# Substitutions in a minibinder against RHE_CH01859

The target was UPF0386 protein RHE_CH01859 from Rhizobium etli.

Target sequence: MDISRTEQRILHLMAQGGRIEIIRDDNRKIENVSCFTRDGWLYPGVDLDLFRRLKRLKAIKSSGGQPYRITERGLRLVRSQLDNR

Starting binder sequence: QSIEELFKELVNFEDAGFAFVLAVLQNRKKDFGKLEASLERIIASAGLSPEQSEEFRSLGKKIIEAARAQQ

This is the structural model for those sequences.
């Protein structure tokens, strides 16, 4: 399964120590999705649709609801794309 | 100008911009001379016009300055 270029970039950042944090509203609906680099810088371009795709791929997970970090499968997806260039 | 805002401008350079973001993140020893060298190496391989190369170089130097100031 191929991942989009944007998905690859975000997973690469997360492989370097980044994370995704979410904020939910009073109705448990996700209100905000933020991607932070290892150094704590907010990286632009991560929205709810991208976050959901990464979860669907099982490329990210959380322990206790947040933050979300890359999984072993996510690491393999990044390596697989580099190997298939 | 914050690093976050500068990263937004890097998006306009697609793969070259992202390569530099990674170089910044991988600069764990805070060797800014190596980071400047990485900037030039990326520019040399990016296939940019001379004008685009100057824009990218200017942006990259601003990012290096901002990263240095956060030490």
């Amino acid at each position: 399964m191929d991942i989009s270029r944007t998905e690859q970039r975000i997973l690469h950042l997360m492989a370097q120590g980044g994370r995704i944090e979410i904020i939910r509203d009073d109705n448990r609906k996700i209100e905000n999705v933020s991607c932070f680099t290892r150094d704590g810088w907010l990286y632009p371009g991560v929205d709810l649709d991208l976050f959901r795709r990464l979860k669907r791929l099982k490329a990210i997970k959380s322990s206790g609801g947040q933050p979300y970090r890359i999984t072993e499968r996510g690491l393999r997806l990044v390596r697989s794309q580099l190997d298939n260039r | 100008q914050s690093i976050e805002e500068l990263f937004k401008e890097l998006v306009n350079f697609e793969d070259a911009g992202f390569a530099f973001v990674l170089a910044v993140l991988q600069n764990r020893k805070k060797d800014f001379g190596k980071l400047e060298a990485s900037l030039e190496r990326i520019i040399a391989s990016a296939g940019l016009s001379p004008e685009q190369s100057e824009e990218f170089r200017s942006l990259g130097k601003k990012i290096i300055e901002a990263a240095r100031a956060q030490q």

All structures and outcomes here were predicted by computation, and none was measured.

## 1. Asn27Asp

Under Asn27Asp, the predicted interface became much stronger. Neither side chain at this binder loop position kept steady contact with the target, although binder Phe7 gained packing against target Pro44. The contacts did not explain so large a gain, which may have come from a change in the loop's shape. The substitution was carried forward.

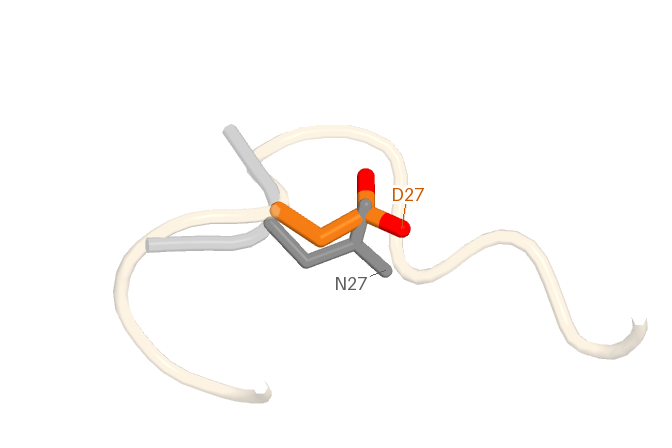
Asn27Asp, with the old side chain gray and the new one orange; target residues, blue in close-ups, are too distant to appear here. These views use one predicted model apiece and draw its polar contacts as dashes; the text goes by what most predictions agree on, which may be fewer bonds.

## 2. Ile3Met+Glu4Phe+Asp15His+Phe18Tyr

There was reason to expect that Ile3Met+Glu4Phe+Asp15His+Phe18Tyr made binding much weaker than in the best design so far. In binder helix 1, Ile3 had touched target Trp41, and Glu4 target Leu42. In helix 2, Asp15 had formed salt bridges with target Arg5 and Arg9, while Phe18 lay against target Arg9, His12, Leu13 and Tyr43. The variant could not be placed reliably. Losing the salt bridges was a plausible cause, but no substitution could be singled out.

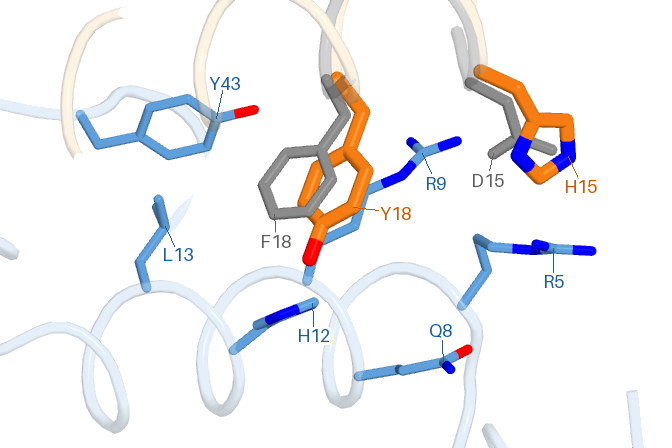
Phe18Tyr and Asp15His laid onto the earlier pose, with target Arg5, Gln8, Arg9, His12, Leu13 and Tyr43.

## 3. Phe18Pro

The computed verdict on Phe18Pro was greatly reduced binding. The binder's aromatic ring had covered target Arg9, His12, Leu13 and Tyr43, and no dependable complex emerged without it. Proline offers little surface and lacks the backbone NH that a helix uses, so it probably both emptied this site and disturbed helix 2.

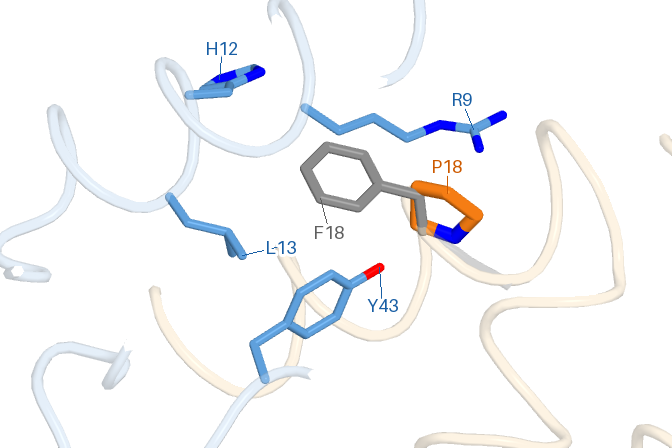
Phe18Pro laid onto the earlier pose, with target Arg9, His12, Leu13 and Tyr43.

## 4. Leu25Arg

Under Leu25Arg, the modelled interface became far weaker. Leu25, in binder helix 2, had rested against target Thr37, Asp39 and Trp41 and made a backbone hydrogen bond to target Arg38. The variant's position on the target was uncertain. A long, charged side chain may have been hard to accommodate where the backbone came so close to the target's loop.

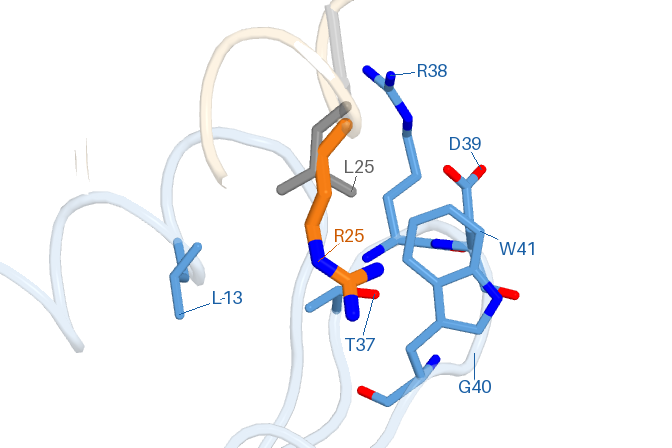
Leu25Arg laid onto the earlier pose, with target Leu13 and the loop from Thr37 to Trp41.

## 5. Leu25Met

Leu25Met was expected to make binding much weaker. Binder Met25 kept the backbone hydrogen bond to target Arg38 and the contact with Thr37, but met target Leu13 and Gln16 in place of Asp39 and Trp41. Hydrophobic character alone was apparently not enough, and the longer side chain may have shifted the fit against the loop.

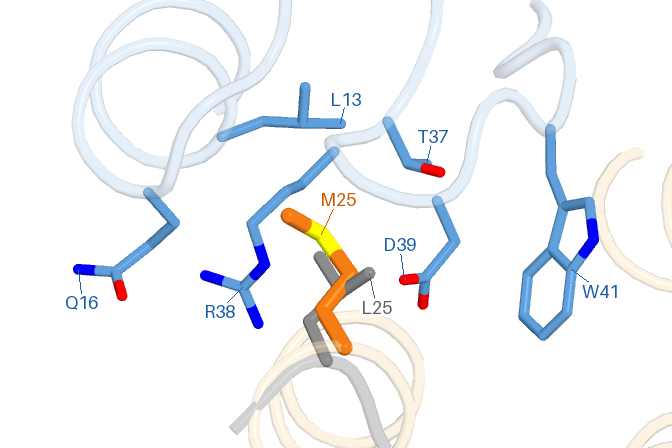
Leu25Met, with target Leu13, Gln16, Thr37, Arg38, Asp39 and Trp41.

## 6. Arg28Met

The verdict on Arg28Met was sharply reduced predicted binding. Arg28, in the binder's loop, had lain against target Arg38 despite their like charges, whereas Met28 met target Trp41. Binder Lys29 replaced Lys30 in the salt bridge to target Asp39, and binder Phe7 lost target Tyr43. This rearrangement seemed to cost more than any relief from repulsion returned.

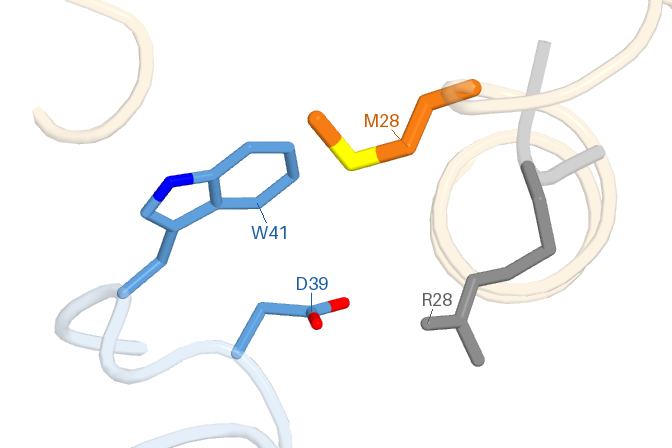
Arg28Met, with the old binder laid onto the new pose beside target Asp39 and Trp41.

## 7. Leu25Ala

Under Leu25Ala, the predicted interface became stronger. Binder Ala25 gave up leucine's packing against target Thr37, Asp39 and Trp41 but kept the backbone hydrogen bond to Arg38, and binder Gln26 gained contact with target Gln16. Taken with the arginine and methionine results, this suggested that a small side chain let helix 2 settle more comfortably. This became the best design so far, carrying Leu25Ala+Asn27Asp.

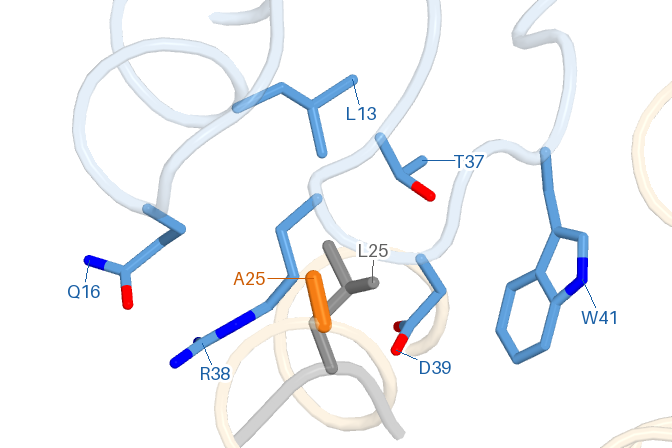
Leu25Ala, with target Leu13, Gln16, Thr37, Arg38, Asp39 and Trp41.

## 8. Lys30Glu

There was reason to expect much weaker binding from Lys30Glu. Lys30, in the binder's loop, had formed a salt bridge with target Asp39 and touched Trp41. No reliable arrangement was found for the variant. Reversing the charge probably turned attraction to that aspartate into repulsion.

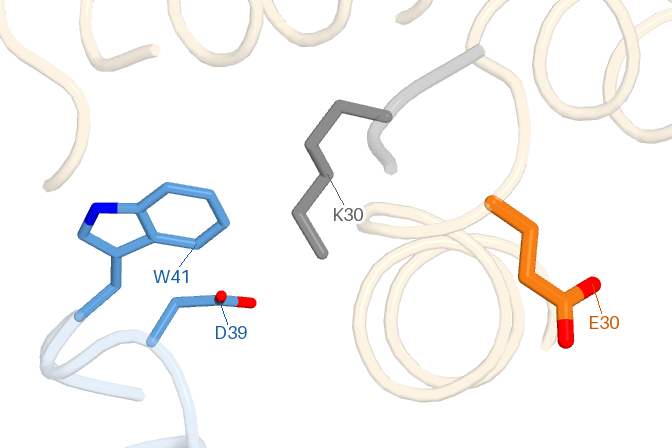
Lys30Glu laid onto the earlier pose, with target Asp39 and Trp41.

## 9. Lys30Phe

The computed verdict on Lys30Phe was greatly reduced binding, and the complex was too uncertain to show new contacts. A phenyl ring could in principle pack against target Trp41, but could not pair with Asp39. Both replacements thus pointed to the positive charge as the useful feature of binder Lys30.

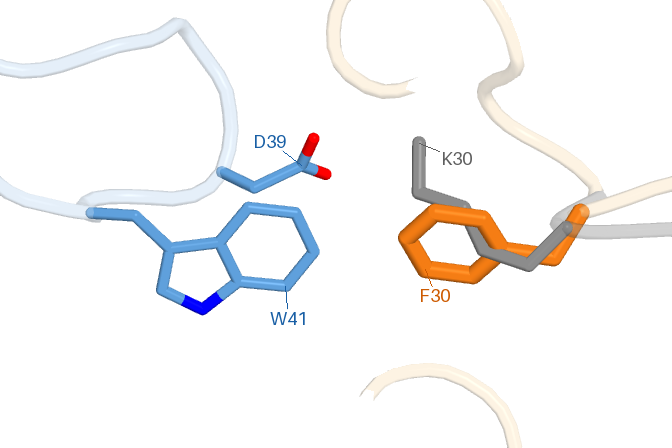
Lys30Phe laid onto the earlier pose, with target Asp39 and Trp41.

## 10. Ile3Lys+Glu4Phe+Glu14Ser+Gln26Tyr

Under Ile3Lys+Glu4Phe+Glu14Ser+Gln26Tyr, the modelled interface became much weaker. Binder Ile3, Glu4 and Gln26 had contacted target Trp41, Leu42 and Gln16, respectively, while Glu14, in a binder loop, had only grazed target Arg9. The variant had no trustworthy placement. A charge in place of the hydrophobic Ile3 might have hurt, but the four effects could not be separated.

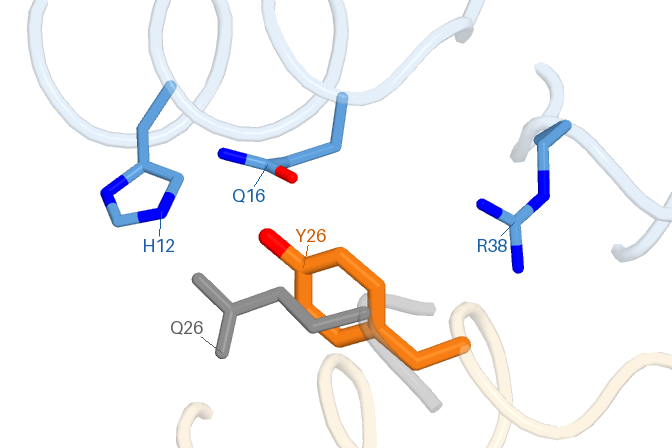
Gln26Tyr, with target His12, Gln16 and Arg38.

## 11. Ile3Val+Asp15His+Arg28Ala+Lys30Met

Ile3Val+Asp15His+Arg28Ala+Lys30Met was expected to weaken binding greatly. It shortened the binder side chains that had met target Trp41 and Arg38, and removed the charges that had paired with target Arg5, Arg9 and Asp39. No convincing bound structure resulted. Losing salt bridges at two separate sites was a likely contributor, though this design did not isolate it.

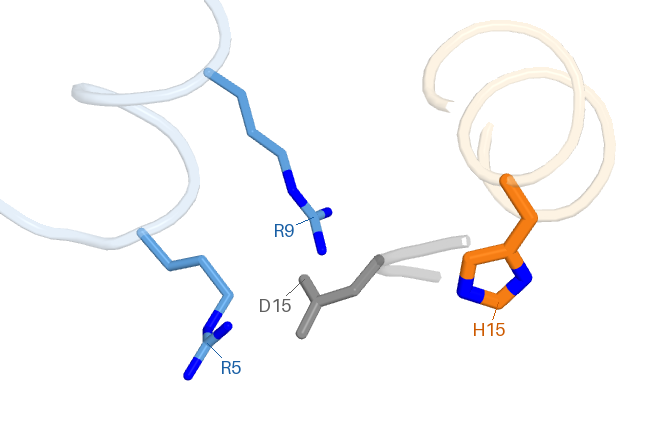
Asp15His laid onto the earlier pose, with target Arg5 and Arg9.

## 12. Ala67Pro

The verdict on Ala67Pro was far poorer predicted binding. Ala67, in binder helix 4, had sat against target Trp41, and the proline variant could not be positioned with confidence. Proline probably distorted the end of the helix and, with it, part of the surface around the tryptophan.

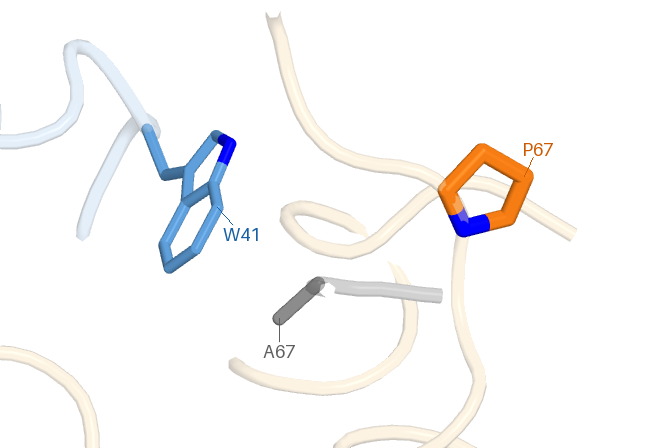
Ala67Pro laid onto the earlier pose, with target Trp41.

## 13. Gln26Arg

Under Gln26Arg, the predicted interface became neither clearly stronger nor weaker. Both long, polar side chains reached from binder helix 2 to target Gln16. Binder Val21 gained packing with target Leu13, and binder Gln70 with target Trp41, while binder Lys30 lost its contact with that tryptophan. These shifts may have balanced out, and the substitution was not kept at this step.

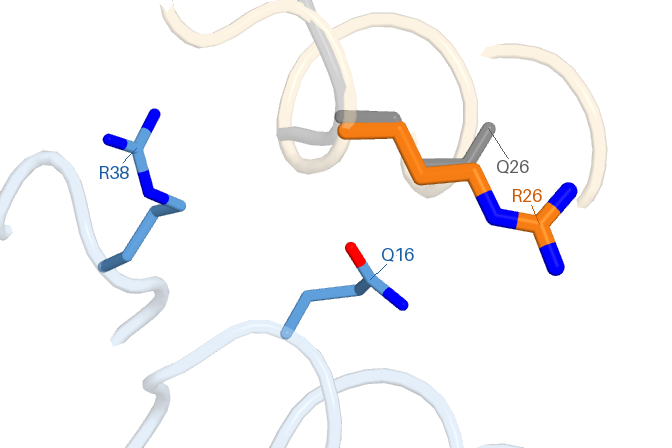
Gln26Arg, with target Gln16 and Arg38.

## 14. Asn12Lys+Gln26Arg+Ala67Val+Gln70Arg

There was reason to expect that Asn12Lys+Gln26Arg+Ala67Val+Gln70Arg made binding stronger. Position 12, in binder helix 1, had no lasting target contact before or after, and Arg26 still met target Gln16. In binder helix 4, Val67 put a larger hydrophobic group against target Trp41, and Arg70 packed against that ring where glutamine had made a hydrogen bond. Binder Val11 also gained contacts with target Tyr43 and Pro44.

Gln26Arg alone had changed little, so a snugger enclosure of the tryptophan was a plausible explanation, but no single substitution could be credited. All four were carried forward.

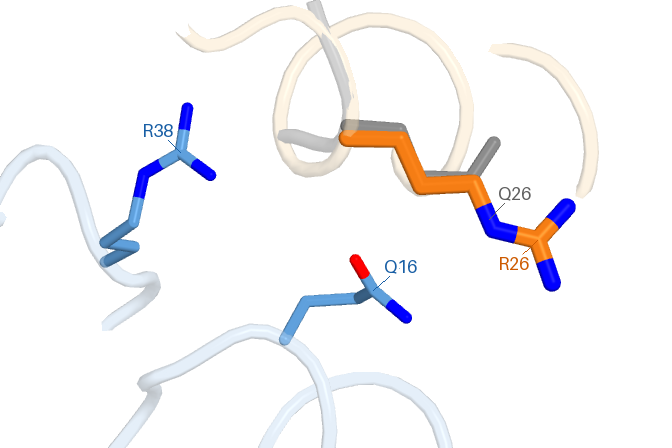
Gln26Arg within the combined design, with target Gln16 and Arg38.

## 15. Arg26Thr

The computed verdict on Arg26Thr was greatly reduced binding. Binder Thr26 still touched target Gln16, and binder Ala25 gained target Thr37, but binder Leu22 lost its packing against target His12 and Leu13. Threonine is short, branched near the backbone and less suited to helices than glutamine or arginine, so it may have changed how helix 2 lay on the target.

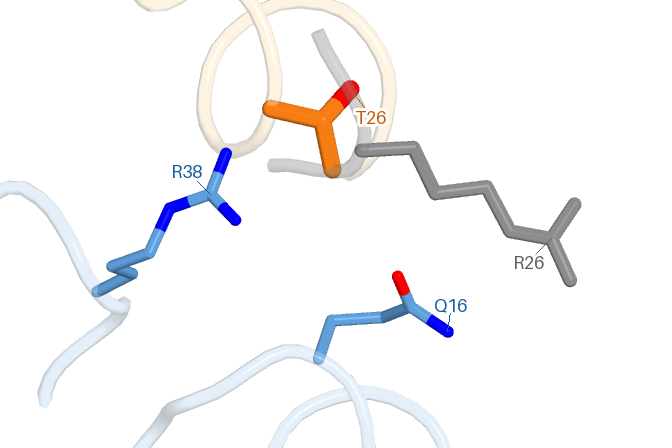
Arg26Thr, with target Gln16 and Arg38.

## 16. Glu4Leu

Under Glu4Leu, the modelled interface became far weaker. Glu4, in binder helix 1, had lain against target Trp41 and Leu42, and the variant gave no dependable complex. Leucine would seem to suit such hydrophobic neighbors, so the contacts did not explain the loss.

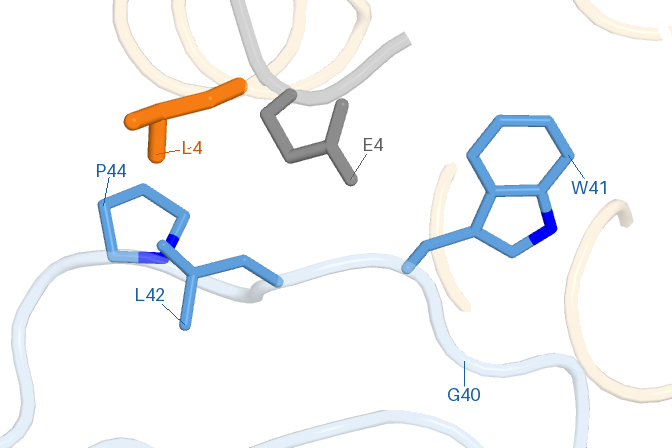
Glu4Leu, with target Gly40, Trp41, Leu42 and Pro44.

## 17. Val24Leu

Val24Leu was expected to leave binding about the same. Val24, in binder helix 2, had packed against target Trp41, whereas Leu24 only brushed target Asp39. Contact with target Leu13 passed from binder Leu22 to Val21. The interface appeared to absorb this modest hydrophobic change, and valine was retained.

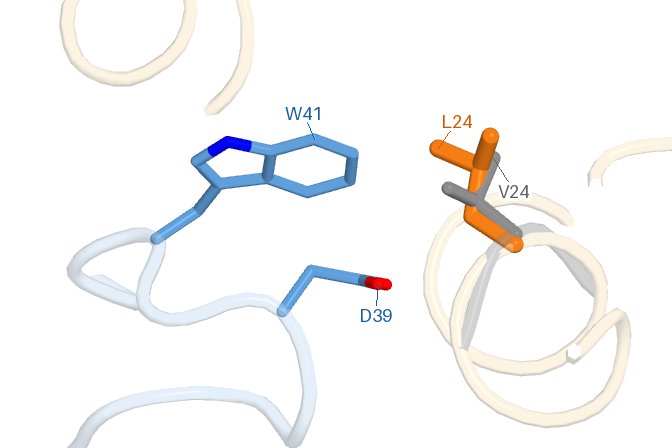
Val24Leu, with target Asp39 and Trp41.

## 18. Asp15Leu

The verdict on Asp15Leu was severely reduced predicted binding. Leucine could not replace the salt bridges from binder Asp15 to target Arg5 and Arg9, and the binder's placement became uncertain. This single substitution suggested a need for negative charge here, consistent with both combinations that contained Asp15His.

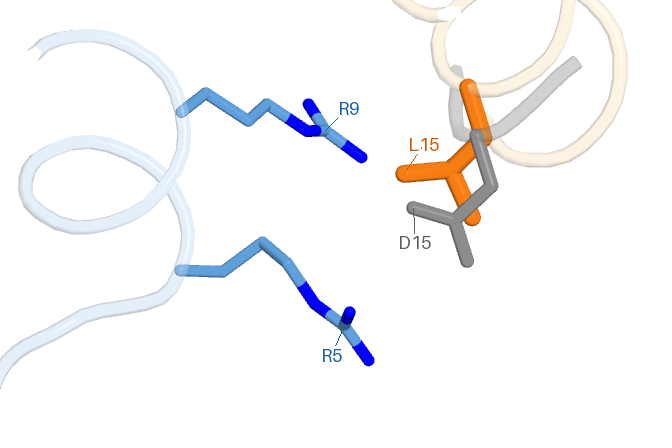
Asp15Leu laid onto the earlier pose, with target Arg5 and Arg9.

## The final design and what the predictions favor

Design 14 was the best overall, with much stronger predicted binding than the start and a confidently modelled interface. It carried Asn12Lys+Leu25Ala+Gln26Arg+Asn27Asp+Ala67Val+Gln70Arg.

Final binder sequence: QSIEELFKELVKFEDAGFAFVLAVARDRKKDFGKLEASLERIIASAGLSPEQSEEFRSLGKKIIEAVRARQ

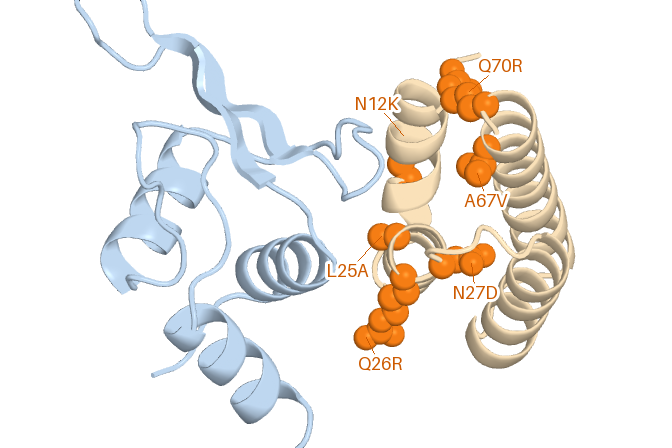
The final complex, with the target pale blue, the binder pale orange and the side chains that differ from the start as orange spheres.

Along the target's helical face, the predictions favor an acidic residue at binder position 15 for target Arg5 and Arg9. Beside it, they favor a hydrophobic patch of binder Phe18, Val21 and Leu22 over target His12, Leu13 and Tyr43. A long polar side chain at binder position 26, glutamine or arginine, suits target Gln16.

At the target's loop, they favor a small residue at binder position 25, whose backbone bonds to target Arg38, and lysine at 30 for target Asp39. In the final model, target Trp41 was surrounded by binder Ile3, Glu4, Phe7, Val24, Val67 and Arg70, the last two supported only as part of a combination. The predictions also favor binder Asp27, Arg28 and Glu4, whose value would be hard to guess from contacts alone.

The changes they disfavor in the binder are proline in the contacting helices, loss of charge at 15 or 30, long side chains at 25, threonine at 26, and hydrophobic replacements such as leucine at 4 or methionine at 28.